# Substitutions in a minibinder against a DUF4440 domain-containing protein

The target is a DUF4440 domain-containing protein from Actinomycetes.

Target sequence: MSAVRVADAATRAAVLATEDARRAALVAHDLDALDALFDDTLVHVHAPGLIHTKALLMEHVATRHAYLAVTRDDLVVRTIGDDVAVVTGRIVNRLRTAEGGERTLGGVATQVLVRGDDGRWRFVSFQMTPDGKQEWGALPSQLAAGPDDQKDSAR

Starting binder sequence: MEEERELLRELMEILLKESGLPEDDEELFDYFWERFSEDLGSPDGEYYLLRGLANYFSRNGPKLVFEDYQEAFDYIRRVFEEVKERLRKR

Predicted structure:
Amino acid sequence: MSAVRVADAATRAAVLATEDARRAALVAHDLDALDALFDDTLVHVHAPGLIHTKALLMEHVATRHAYLAVTRDDLVVRTIGDDVAVVTGRIVNRLRTAEGGERTLGGVATQVLVRGDDGRWRFVSFQMTPDGKQEWGALPSQLAAGPDDQKDSAR
Amino acid sequence: MEEERELLRELMEILLKESGLPEDDEELFDYFWERFSEDLGSPDGEYYLLRGLANYFSRNGPKLVFEDYQEAFDYIRRVFEEVKERLRKR
Repeated sequence: MSAVRVADAATRAAVLATEDARRAALVAHDLDALDALFDDTLVHVHAPGLIHTKALLMEHVATRHAYLAVTRDDLVVRTIGDDVAVVTGRIVNRLRTAEGGERTLGGVATQVLVRGDDGRWRFVSFQMTPDGKQEWGALPSQLAAGPDDQKDSAR
Repeated sequence: MEEERELLRELMEILLKESGLPEDDEELFDYFWERFSEDLGSPDGEYYLLRGLANYFSRNGPKLVFEDYQEAFDYIRRVFEEVKERLRKR
């Protein structure tokens, strides 16, 4: 029998406060706050499938001031026992691009947090599925022939 | 073609260096060369090469972080066009 439950009100509030802190730290580019929020075991999966350790993610965030805003909606918090939380729900990232423009990337994310001996929740996993079709665009020849005739090929 | 091989070589050297992967990966080069070399003379063939590179580096390049496949494709296409321009001027 699994010990998975919808989080009680106190646990939900603590976990969502932790997510609020992560969102604020990303937007503020507060690396010390992010370091405190990320467990040393963090695995971050970027939308295309790149996997980062905490060290690699922290290096990336330090060198690229990407986050302009992070919006969350429809969050469900479940617990596994007393010390593991799973958060699933909407995420919208408004991002500064490397070229100086902006992009908005929305989707649904699942995050896992653990509560340490100090009583603080820390992130151990992040992964999102972006909105929209995850397809390659039309081939040049398809654009010349018309937009309805697309060829998609793996490797 | 000697020119297309040089183009792929220079493109992959940049991508391997920027991605933080081993810069001297002949096996990876051979993989892409064998699969795409005959197609590099056409726009569709170039498109398939760029898709293949974007798919590989967006999943395996620890220092090349992209937020979606379109971002990865656009970056690699930009590098590709820069290499083509440099080789044309030689």

All structures and outcomes described here are predicted, and none comes from measurement.

## 1. R59Q

The binder mutant R59Q scores below the starting design, which remains the baseline. In helix 3, R59 only grazes target P48, G49 and L50. Glutamine hydrogen bonds to the P48 backbone and rests against G49, but the backbone of binder V65 loses its hydrogen bond to target R64. That loss may outweigh the local gain.

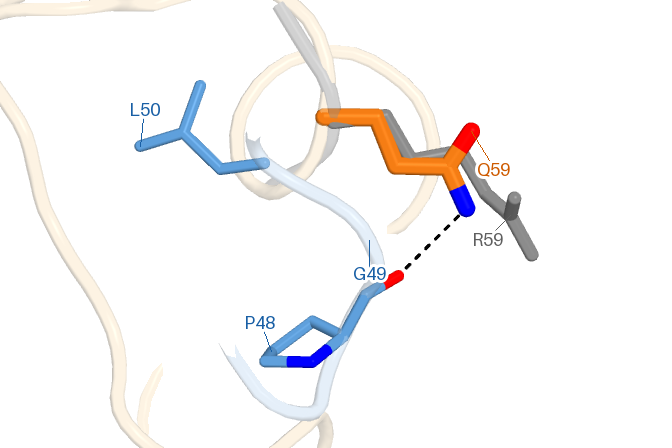
R59Q near target P48, G49 and L50, with the old side chain in gray, the new one in orange and target residues in blue. The close-ups each come from a single predicted structure, whose polar contacts are dashed; the description keeps to bonds found in a majority of the models.

## 2. R51P

With R51P, computed binding goes down sharply. Binder R51 lies against target W136, whereas the mutant cannot be placed reliably on the target. Proline lacks a backbone amide hydrogen and probably disrupts helix 3, which supplies much of the interface.

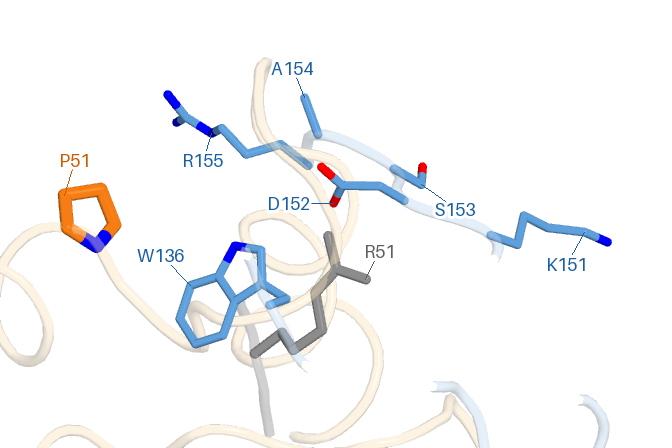
R51P overlaid on the baseline pose, with target W136 and K151 to R155.

## 3. R59A

R59A underperforms the baseline in silico by a wide margin, and no dependable binding pose emerges. The arginine's marginal contacts with target P48, G49 and L50 do not explain so large an effect.

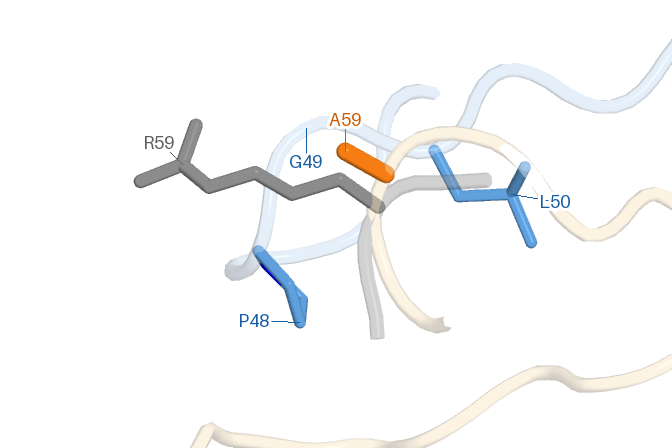
R59A beside target P48, G49 and L50.

## 4. R51I

The R51I mutant scores below the baseline. Isoleucine sits against target W136 as arginine does, so no lost contact accounts for the result. Its β-branched side chain may suit the helix, or the indole surface, less well than the long, flexible arginine.

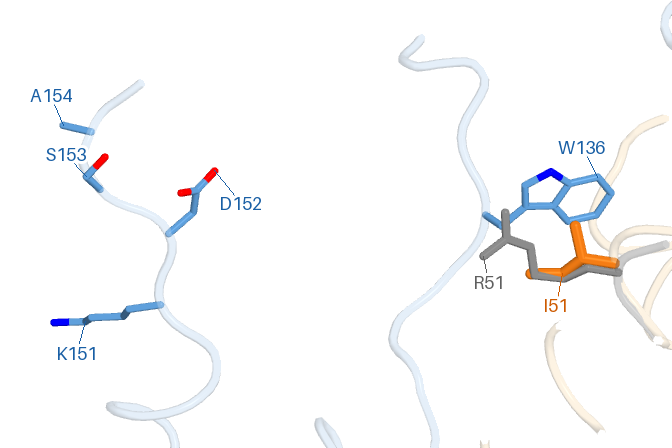
R51I with target W136 and K151 to A154.

## 5. Y69R

With Y69R, computed binding goes up, and this mutant becomes the baseline. In helix 4, Y69 hydrogen bonds to the backbone of target P48 and contacts both P48 and W136. Arginine keeps the W136 contact but bonds instead to the backbone of target Q134 and E135, while binder R78 settles against target E99. The reach and multiple donors of arginine plausibly suit the carbonyls of the target loop around W136.

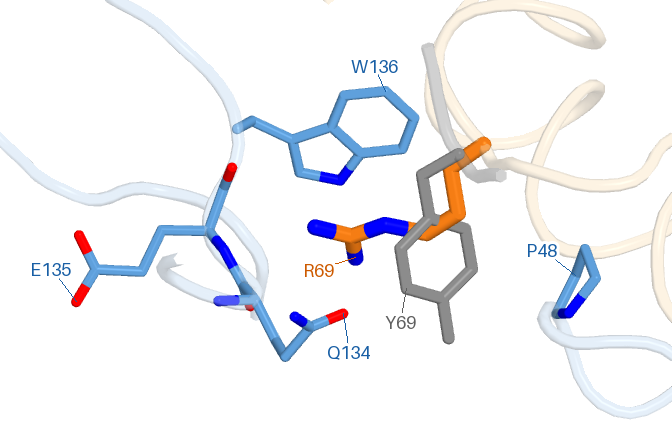
Y69R among target P48, Q134, E135 and W136.

## 6. Y75F

Y75F underperforms the baseline in silico. Y75, in helix 4, leans on target A98 and E99, whereas phenylalanine keeps no stable contact. Binder E67 also loses its hydrogen bond and packing with target H46, and binder E71 parts from target T97. The hydroxyl may help seat this region against a partly polar surface.

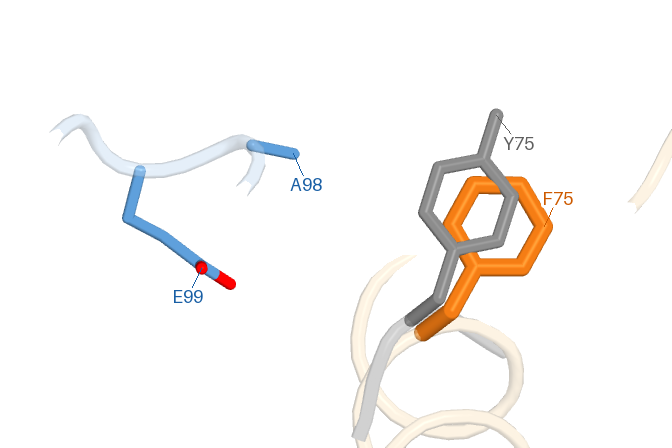
Y75F next to target A98 and E99.

## 7. D44L

The D44L substitution scores far below the baseline. D44, in helix 3, contacts target L139 and S141 and hydrogen bonds to both the backbone and side chain of S141. A leucine side chain can form neither bond, which may be why the mutant's position on the target becomes uncertain.

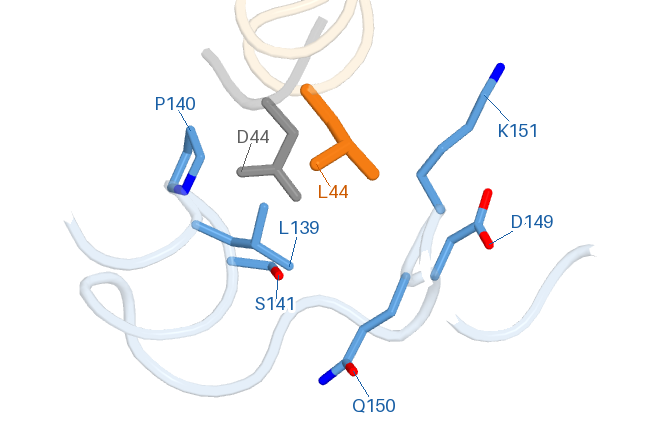
D44L with target L139, P140, S141 and D149 to K151.

## 8. D44N

Computed binding goes down with D44N. Asparagine preserves the hydrogen bonds to target S141 and the contact with L139, but loses the packing against S141. Elsewhere, binder A54 gains contact with target W136. Since both neutral replacements fall short, the charge or exact geometry of the carboxylate probably matters beyond hydrogen bonding alone.

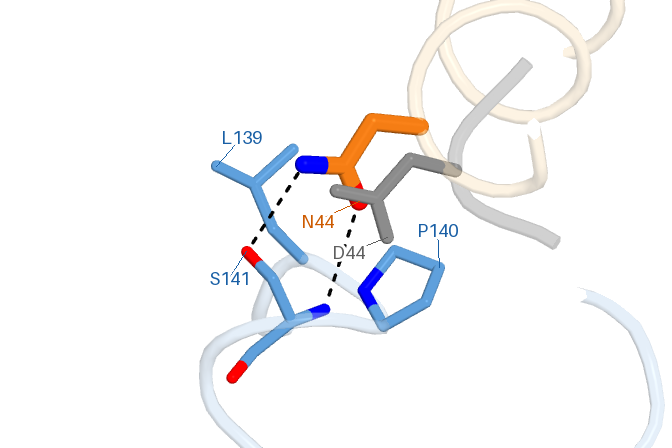
D44N beside target L139, P140 and S141.

## 9. N55E

N55E outperforms the baseline in silico and is carried forward with Y69R. N55, in helix 3, already lies against target W136. Glutamate retains that contact and adds a hydrogen bond, presumably accepting it from the indole NH. This appears to more than offset the loss of the bond between binder Y47 and the backbone of target G137.

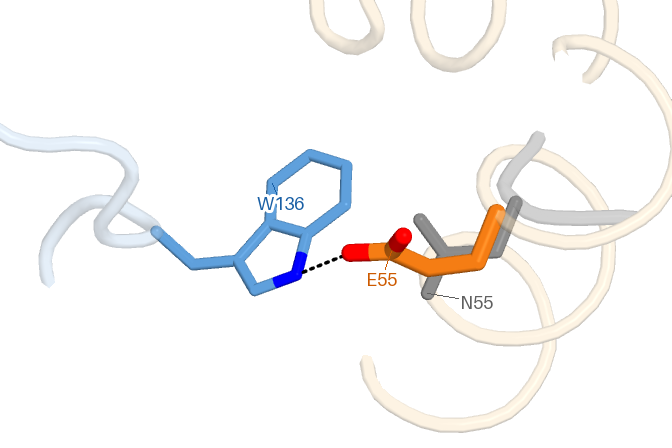
N55E alongside target W136.

## 10. P43W and N60L

When P43W and N60L are combined, computed binding goes down steeply. Both sit in helix 3, where P43 rests on target P140 and N60 just brushes target L50. The mutant yields no trustworthy complex. Tryptophan may be too bulky beside P140, or leucine may be poorly tolerated at position 60, but their effects cannot be separated.

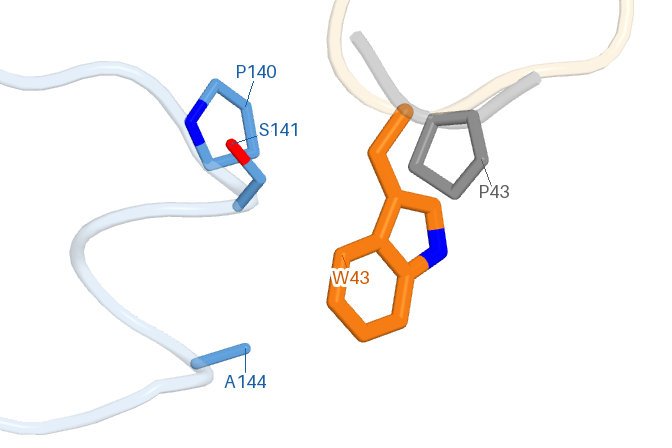
P43W near target P140, S141 and A144.

## 11. S58V and P62Y

The double mutant S58V/P62Y scores above the baseline and replaces it. Position 58, in helix 3, still contacts target P48. Position 62, in the following loop, keeps its backbone hydrogen bond to target H52 and its contact with L56. Binder K63 gains packing against target L56, while binder D44 parts from target L139, binder Q70 parts from target R103, and binder R59 loses a bond it had formed to the target P48 backbone. Larger side chains may cover the nonpolar P48 and L56 better, though neither substitution can be credited alone.

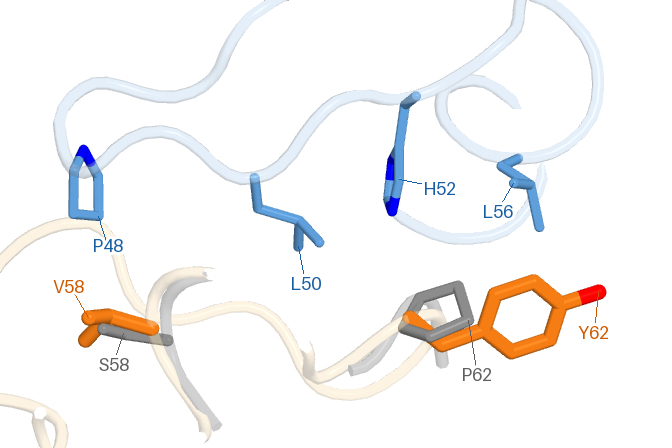
S58V and P62Y with target P48, L50, H52 and L56.

## 12. R69V

In silico, R69V underperforms the baseline. Valine still touches target Q134 and W136, but gives up the E135 contact and the hydrogen bonds to the Q134 and E135 backbone. Binder K63 also leaves target L56, while binder D44 regains target L139. The result supports the inference that position 69 benefits from a long hydrogen bond donor.

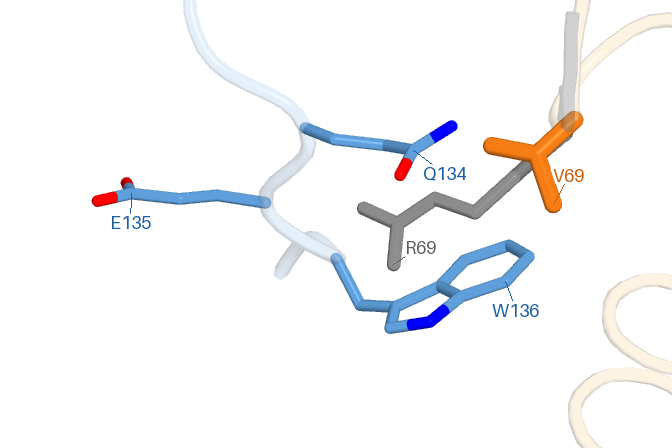
R69V beside target Q134, E135 and W136.

## 13. N60S

N60S scores below the baseline. Both residues make only glancing contact with target L50. Elsewhere, binder K63 loses its packing against target L56 and E59, although binder D44 recovers target L139. Position 60 may therefore act indirectly, by shaping the loop after helix 3.

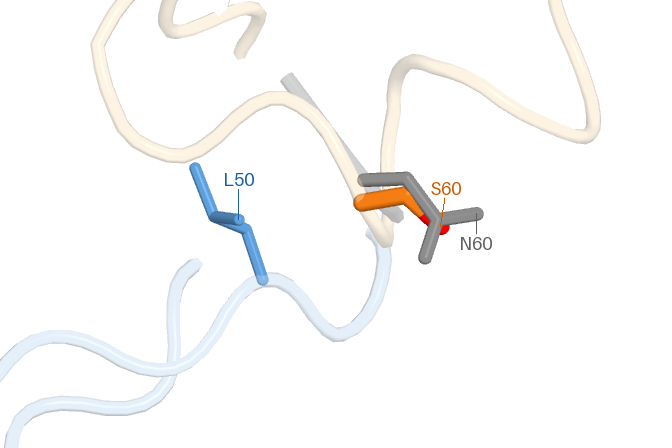
N60S near target L50.

## 14. L64R and D74F

Together, L64R and D74F greatly underperform the baseline in silico. Binder loop residue L64 skims target L50 and A98, and D74, in helix 4, forms a salt bridge with target R103. No well-defined pose is predicted for the mutant. Phenylalanine cannot keep the salt bridge, and arginine brings charge near nonpolar residues, so either could be responsible.

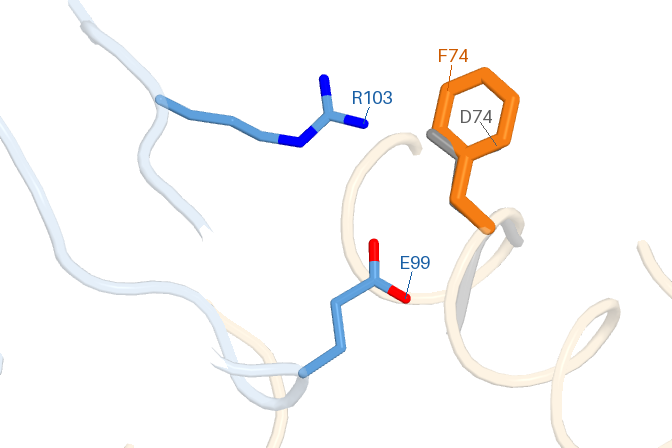
D74F overlaid on the baseline pose, with target E99 and R103.

## 15. Y62W and L64K

With Y62W and L64K, computed binding goes down markedly. In the baseline, Y62 lies on target L56 and bonds through its backbone to target H52, while L64 lightly touches target L50 and A98. The mutant's placement is unresolved. Both mutants with a positive charge at position 64 fare badly, but neither isolates that change, and the larger ring at position 62 could also interfere.

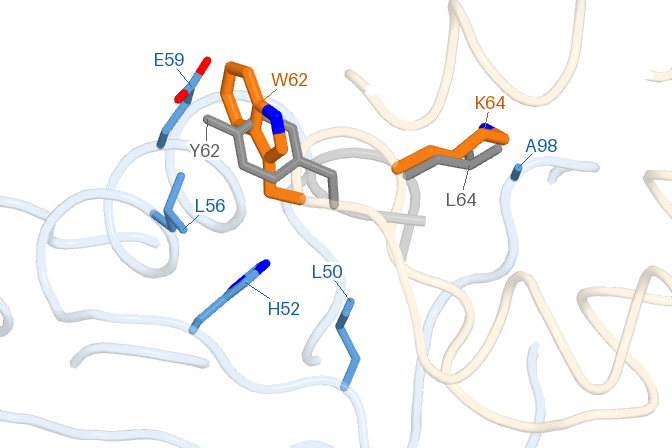
Y62W and L64K with target L50, H52, L56, E59 and A98.

## Final design

The best design carries N55E, S58V, P62Y and Y69R. It scores far above the starting design, and its interface is predicted with confidence.

Final binder sequence: MEEERELLRELMEILLKESGLPEDDEELFDYFWERFSEDLGSPDGEYYLLRGLAEYFVRNGYKLVFEDRQEAFDYIRRVFEEVKERLRKR

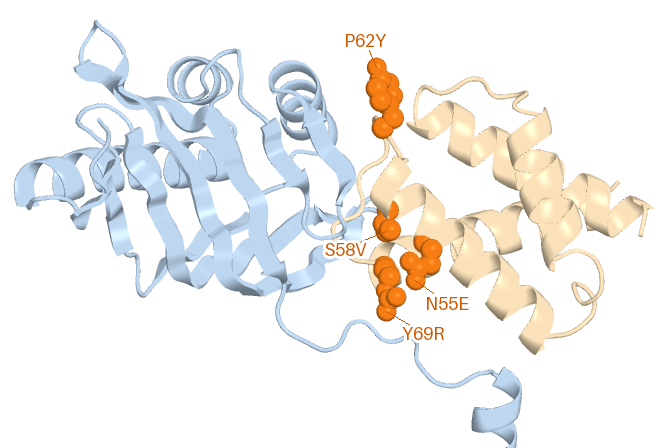
The final complex, with the target in pale blue, the binder in pale orange and the substituted side chains as orange spheres.

## What the predictions favor

The predictions favor a binder that engages the target's Q134 to S141 segment with both packing and hydrogen bonds. Binder R51, A54 and F73 surround target W136, glutamate at 55 bonds to it, and arginine at 69 reaches the neighboring backbone. Aspartate at 44 is the preferred partner for target S141, while binder P43, Y47 and Y48 cover target L139 and P140.

Further along the interface, valine at 58 and tyrosine at 62 are favored as a pair against target P48 and L56, and binder V65 contacts target H46, L50 and H60. Helix 4 supplies complementary charges, pairing binder E71, D74 and R78 with target R64, R103 and E99, respectively. Tyrosine is preferred to phenylalanine at 75.

The predictions argue against proline or isoleucine at binder position 51, leucine or asparagine at 44, and a short nonpolar residue at 69. Tryptophan at 43 or 62, leucine at 60, positive charge at 64 and phenylalanine at 74 are suspect, though tested only in pairs. Binder R59, N60 and L64 are best retained: they hardly contact the target, yet every mutant that alters one scores below its baseline.